# Reading a minibinder interface on a DUF1330 protein

The binder in this tutorial covers a patch on a DUF1330 domain-containing protein from Actinomycetota. The patch combines a helical face, carrying both charged and aromatic side chains, with a proline-rich loop and the strands beside it.

Target sequence: MEDNQVTCIAVGILREMKDEAVFSEYRAVAADAIAKHGGTILIPPSPPTVLDGEDAPAAVVILEFPDKESAEAWRNDPELASVHDQRNAGVHMDILAVGL

Starting minibinder, 80 residues: SRRLSEEAVRELREAFRKAIVSLRPGIKAAKEVARKHGLDEQVVQSALWRYWWANPDLPKGSEEEKDRVIDEFVEAVAAN

A model of the two together, with the target as the first chain:
């Protein structure tokens, strides 16, 4: 019996593009790495509209995970270390999870 | 939805082709096209990011594959 409810949202905030070619390559593997732990890319990286505040980041991405434990497993999975290293070589992205 | 002039369509297509090679120059070009033609910069940038992100193999793709994705980008801009 599978429950398709998600209780965790992860927000990726693209602060800086470090190496565009590396980030470009990351596009090909990001979704599968997230899906390994039950996650989905709800909103792919997009320039935000500023509703309040100042300086907008270059892009924001929204991920869904079944729960915060799944998001942590995605980040800490040793089989995904190279994927995370690739992302971090390509961009400076803060990734924050909220929820249960 | 929005109707685009032939010049705007041509320039949007050129901007996306630039993004296939290098994202940030493509974004810059697309913003300039938006300003020139009175298009919403947020719509144009968001559409460019969306179709760029979704097509990681496009730099190695055929001209037909590139044109198909570019058509989708232009249609998304026209539709807002």
């Amino acid at each position: 019996m599978e429950d398709n409810q998600v209780t965790c949202i992860a927000v990726g905030i693209l602060r800086e593009m470090k190496d565009e070619a590396v980030f470009s390559e990351y596009r090909a593997v990001a979704a599968d790495a997230i899906a390994k732990h039950g996650g989905t890319i709800l909103i792919p990286p997009s320039p935000p509209t500023v509703l309040d505040g100042e300086d907008a980041p270059a892009a924001v991405v929204i991920l869904e995970f079944p729960d915060k434990e799944s998001a942590e497993a995605w980040r800490n999975d040793p089989e995904l270390a190279s994927v995370h290293d690739q992302r971090n070589a390509g961009v400076h992205m803060d990734i924050l999870a909220v929820g249960l | 939805s929005r109707r685009l002039s032939e010049e705007a369509v041509r320039e949007l297509r050129e901007a996306f082709r630039k993004a296939i090679v290098s994202l940030r120059p493509g974004i810059k070009a697309a913003k300039e096209v938006a300003r020139k033609h009175g298009l919403d910069e947020q719509v144009v940038q968001s559409a460019l990011w969306r179709y760029w992100w979704a097509n990681p193999d496009l730099p190695k793709g055929s001209e037909e594959e590139k044109d198909r994705v570019i058509d989708e980008f232009v249609e998304a801009v026209a539709a807002n």

All structures and effects described here come from computational predictions assessed at the interface, and none is measured.

At the outset, the beginning of the binder's second helix meets target Met17 and Glu20. Its third helix runs along the target's loop around Pro47 and reaches the helix bearing Phe23 and Arg27. Each mutant is made from, and compared with, the best design so far, called the parent. Mutations always refer to the binder.

## R24D

Does R24D strengthen, weaken or preserve binding? It roughly preserves it, by this estimate, and the parent stays.

Binder Arg24, in the second helix, packs against target Met17 and Glu20 and forms a salt bridge with Glu20. Aspartate gives up Met17 and sets a negative charge near the glutamate, while keeping a backbone hydrogen bond to it. Since reversing the charge costs so little, the salt bridge seems dispensable.

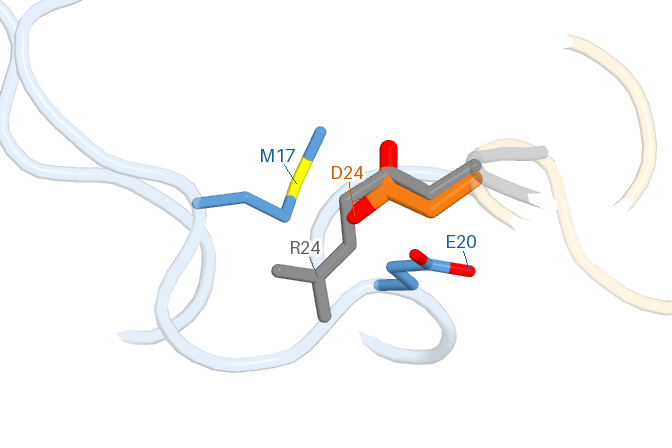
R24D is shown beside target Met17 and Glu20, with the old side chain gray, the new one orange and target residues blue. Dashes in these pictures mark polar contacts in a single prediction; only those that persist from model to model count as bonds in the text.

## S22Q and W49M

Is the S22Q/W49M mutant a poorer binder than the parent? Yes, it is predicted to be far poorer, and it is set aside.

In the parent, loop residue Ser22 hydrogen-bonds to target Glu20, and Trp49 in the third helix rests on target Pro45, Pro47 and Ala59. The mutant cannot be placed reliably on the target. Flexible methionine may be a poor substitute for a broad ring lying against prolines, though either mutation could contribute.

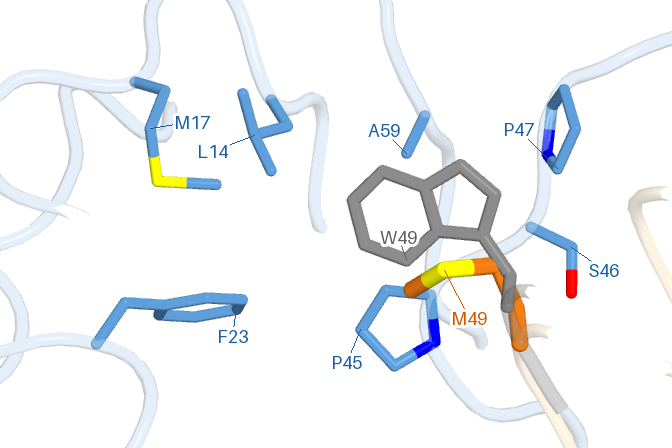
W49M is shown with target residues including Phe23, Pro45, Pro47 and Ala59.

## R24M and S46I

Is the R24M/S46I mutant likely to gain or lose affinity? A gain is predicted, and it becomes the parent.

Met24 drops the salt bridge but retains the packing on target Met17 and Glu20 and the backbone hydrogen bond. In the third helix, Ser46 only grazes target Pro47, whereas isoleucine packs against it. Binder Gln42 also gains a hydrogen bond to the backbone of target Pro48. Added nonpolar contact plausibly helps, but the credit belongs to the pair.

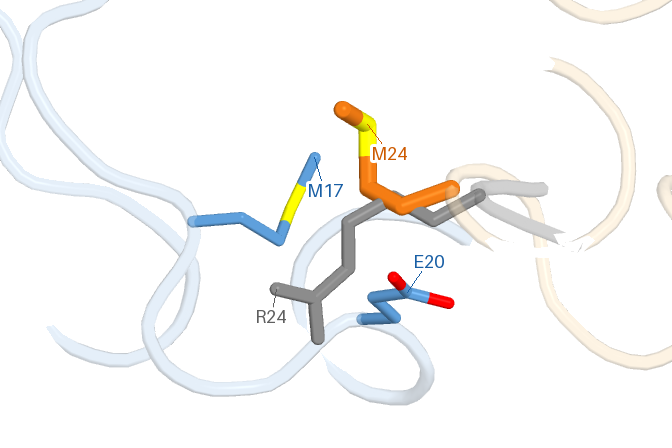
R24M is shown next to target Met17 and Glu20.

## S22G

Does S22G favor binding or disfavor it? Neither, the prediction suggests, so Ser22 remains.

Glycine removes the serine's hydrogen bond to target Glu20 and leaves only a glancing contact. That bond appears to be worth little, perhaps because water can satisfy the glutamate equally well. This also hints that Trp49 is the more serious loss in S22Q/W49M, although glutamine could bring problems of its own.

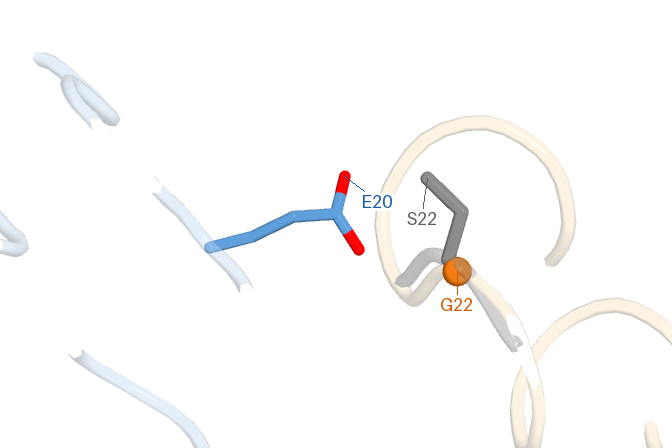
S22G is shown beside target Glu20.

## L23Y

What is the best estimate of how L23Y affects binding? It is expected to weaken it greatly, and the parent stands.

Binder Leu23, at the start of the second helix, hydrogen-bonds to target Glu20 through its backbone. With tyrosine there, no dependable bound arrangement emerges. Tyrosine has the same backbone groups, so the contacts do not explain the loss. Its side chain may sit badly in these surroundings.

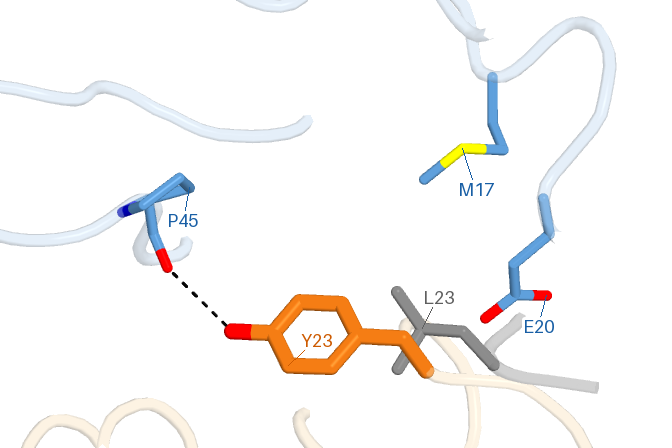
L23Y is shown with target Met17, Glu20 and Pro45.

## W52Y and W53V

Does the W52Y/W53V mutant bind less well than the parent? Yes, much less well in the model, and neither mutation is kept.

These neighboring tryptophans in the third helix cover a wide area. Trp52 lies on target Phe23, Ser24 and Arg27, while Trp53 touches Phe23, Tyr26, Arg27, Ala30, Pro44 and Pro45. The mutant's position on the target is uncertain. Shrinking both side chains probably removes too much packing, though their shares cannot be separated here.

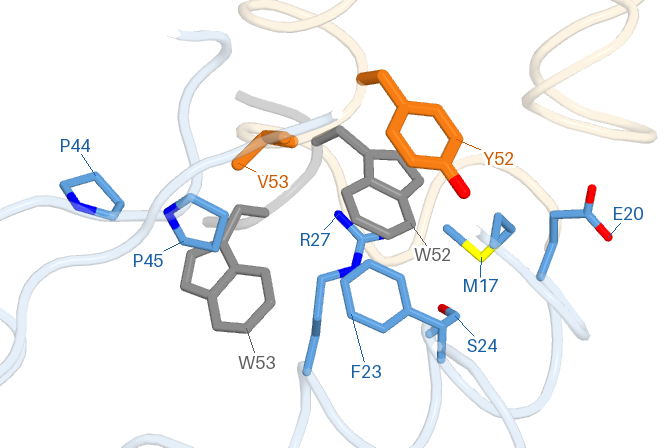
W53V and W52Y are shown with target residues including Phe23, Ser24, Arg27, Pro44 and Pro45.

## L23P

Should L23P raise or lower affinity? It is predicted to lower it sharply, so Leu23 stays.

Proline packs against target Glu20 but has no amide hydrogen to donate, and the backbone hydrogen bond disappears. Binder Met24 loses its own backbone bond to Glu20, and Gln42 loses its bond to target Pro48. The first turn of a helix offers free amides that suit a carboxylate, and proline apparently spoils that arrangement.

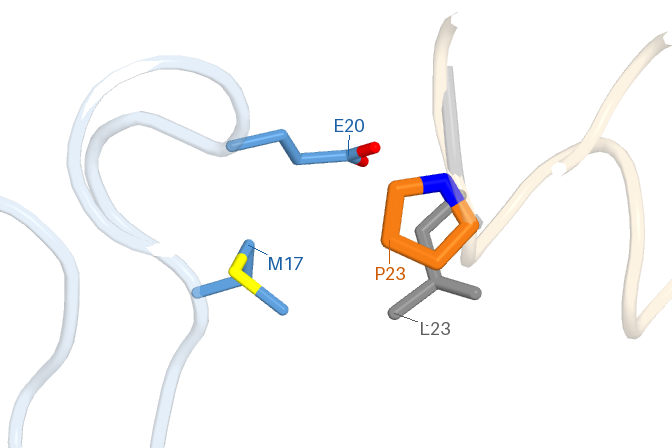
L23P is shown near target Met17 and Glu20.

## Q42H and Q45D

Do Q42H and Q45D together help binding or hinder it? They help, according to the prediction, and both pass into the new parent.

Both sit in the third helix, facing the target's loop. Gln42 hydrogen-bonds to target Thr49 and to the backbone of Pro47 and Pro48. Histidine keeps only the Thr49 bond but packs against Pro47 and Thr49. Asp45 also settles against Pro47, which Gln45 hardly reaches. A closer fit seems to outweigh the lost hydrogen bonds, though neither mutation is tested alone.

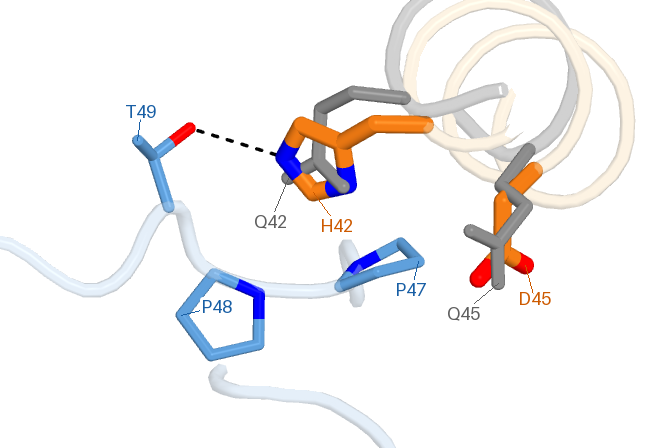
Q42H and Q45D are shown with target Pro47, Pro48 and Thr49.

## P25S

Would P25S make binding stronger, weaker or much the same? Stronger, by this estimate, and Ser25 is carried forward.

Binder Pro25, in the second helix, merely brushes target Glu20, and serine makes no consistent contact with the target. The contacts therefore leave the gain unexplained. One possibility is that removing proline lets the start of the helix present itself better to the glutamate.

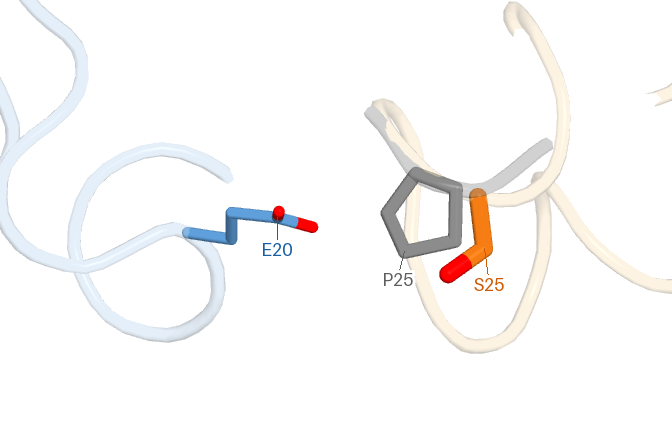
P25S is shown with target Glu20.

## W53L

Is the W53L mutant a weaker binder than the parent? Yes, the model makes it far weaker, and Trp53 is retained.

Leucine still reaches target Arg27 and Pro45 but lets go of Phe23, Tyr26, Ala30 and Pro44. Packing also lapses between binder Met24 and target Glu20, Trp49 and target Phe23, and Trp52 and target Ser24. This single mutation suggests that hydrophobicity is not enough. The tryptophan's breadth seems necessary to span the target's helix and loop and to seat its neighbors.

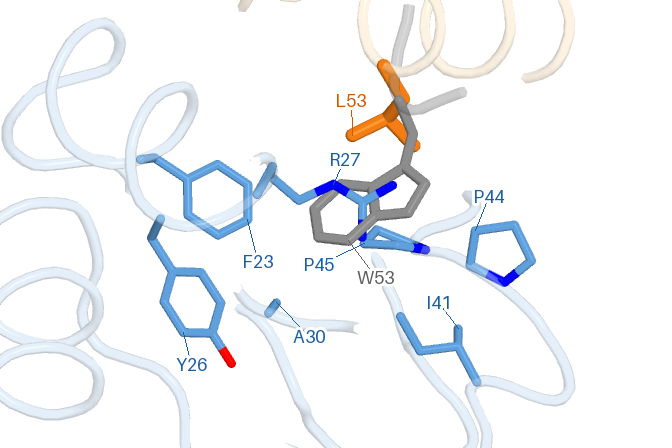
W53L is shown with target residues including Phe23, Tyr26, Arg27, Ala30, Pro44 and Pro45.

## L23Y and I46G

Is affinity likely to rise or fall with L23Y and I46G? A steep fall is predicted, leaving the parent in place.

In the parent, Leu23 bonds to target Glu20 through its backbone and Ile46 packs on target Pro47. The mutant has no convincing placement. Glycine removes the packing side chain and can loosen a helix, but Tyr23 is already very costly alone in an earlier parent, so this says little about position 46.

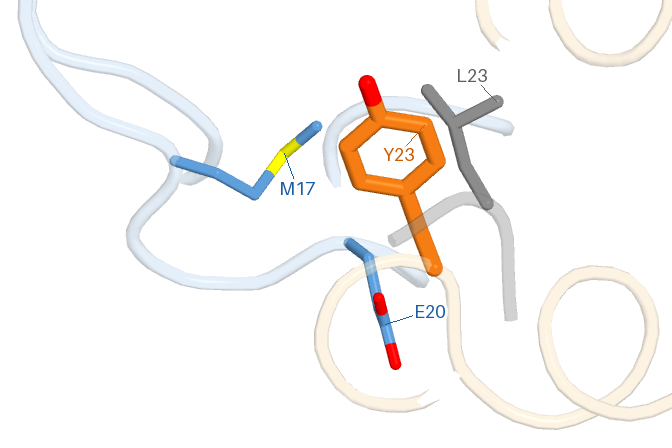
L23Y is shown beside target Met17 and Glu20.

## L23Y and P59K

Does pairing L23Y with P59K favor binding? It strongly disfavors it in the model, and both mutations are dropped.

This time Tyr23 keeps the backbone hydrogen bond to target Glu20. Binder Pro59, in a loop, skims target Arg27, while lysine finds no lasting contact. Binder His42 also stops packing on target Thr49. These modest changes hardly account for the loss, and tyrosine is the likelier cause given its effect alone.

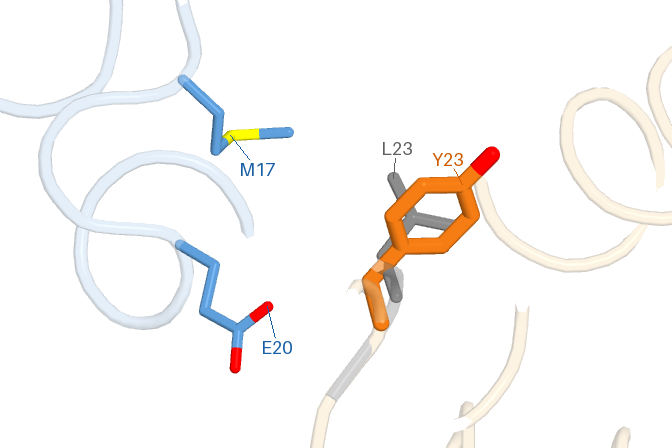
L23Y from this pair is shown with target Met17 and Glu20.

## W49E and P56L

Do W49E and P56L strengthen, weaken or preserve binding? They weaken it severely, by this estimate, and the parent is unchanged.

Trp49 lies against target Phe23, Pro45, Pro47 and Ala59, and binder Pro56 packs from a loop onto target Arg27 and Ala28. The model offers no trustworthy complex for the mutant. Glutamate would put a charge into a nonpolar site, a plausible penalty, while leucine may alter the loop's shape.

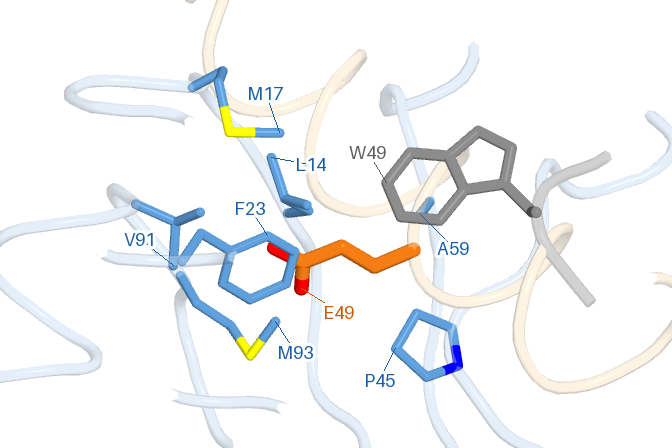
W49E is shown on the mutant laid onto the earlier design's pose, with target residues including Phe23, Pro45 and Ala59.

## L23F and D45E

Is the L23F/D45E mutant a poorer binder than the parent? No, it is predicted to be about equivalent, and the parent is kept.

Phe23 of the binder maintains the backbone bond to target Glu20 and adds packing on Met17. Glu45 rests on target Pro47 as aspartate does. Position 23 can apparently hold an aromatic ring, which points to tyrosine's hydroxyl as its liability, provided D45E is not masking a cost.

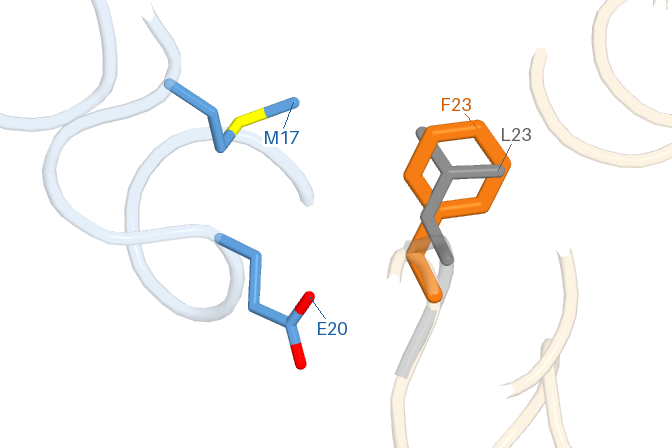
L23F is shown with target Met17 and Glu20.

## I46V and W52H

Is the I46V/W52H mutant likely to gain or lose affinity? It is expected to lose a great deal, and it goes no further.

Val46 still packs on target Pro47. His52 keeps the packing and backbone hydrogen bond with target Arg27 but no longer covers Phe23 or Ser24. Binder Trp49 also loses target Phe23, and His42 loses its packing on Thr49. The smaller, more polar ring at position 52 is the likelier cause, although it is not isolated.

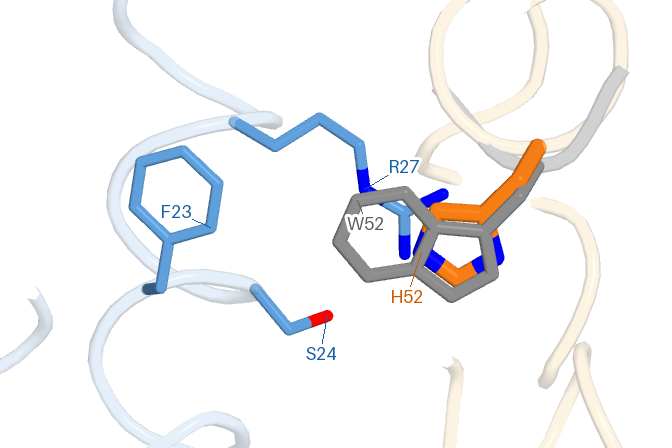
W52H is shown with target Phe23, Ser24 and Arg27.

## I46M and P56E

Do I46M and P56E favor binding or disfavor it? They disfavor it, the model suggests, and neither is adopted.

Met46 preserves contact with target Pro47, and Glu56 still lies on Arg27 and Ala28, without forming a salt bridge. However, binder Asn55 loses its backbone hydrogen bond to Arg27, and His42 no longer packs on target Thr49. Proline's rigidity may hold the binder's loop in register, though methionine could also shift the fit.

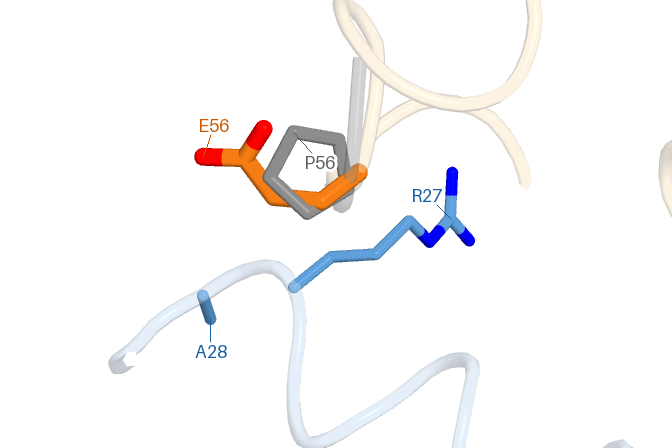
P56E is shown beside target Arg27 and Ala28.

## The resulting design

The best design overall carries R24M, P25S, Q42H, Q45D and S46I. It is predicted to bind far better than the starting design, with a confidently modelled interface.

Final sequence: SRRLSEEAVRELREAFRKAIVSLMSGIKAAKEVARKHGLDEHVVDIALWRYWWANPDLPKGSEEEKDRVIDEFVEAVAAN

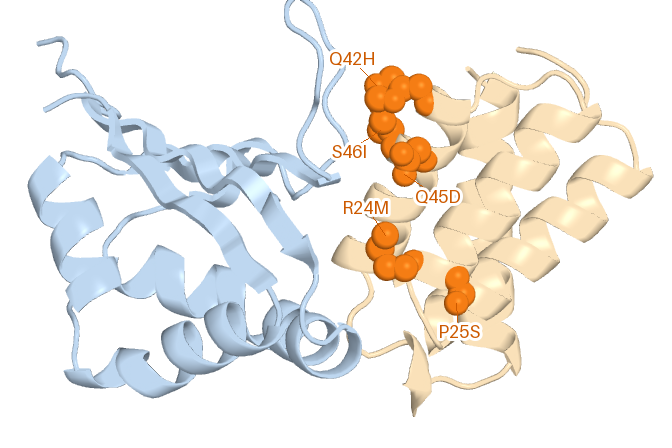
The whole final complex is shown with the target pale blue, the binder pale orange and the side chains that differ from the start as orange spheres.

## What this target wants

The predictions favor broad aromatic side chains at binder positions 49, 52 and 53, covering target Phe23, Arg27 and the nearby prolines. Every mutant that replaces one of these tryptophans fares much worse, with the most direct evidence at Trp53.

Along the target's loop, they favor close packing on Pro47, supplied by His42, Asp45 and Ile46, with histidine also hydrogen-bonding to Thr49. Glutamate appears acceptable at 45. Pro56 is best retained beside target Arg27, although it is only ever changed alongside another residue.

At target Glu20, backbone hydrogen bonds from binder positions 23 and 24 seem to matter more than a salt bridge or the bond from Ser22. The predictions favor leucine or perhaps phenylalanine at 23, methionine at 24 and serine over proline at 25. They argue against proline or tyrosine at 23, and against smaller or charged substitutes for the tryptophans.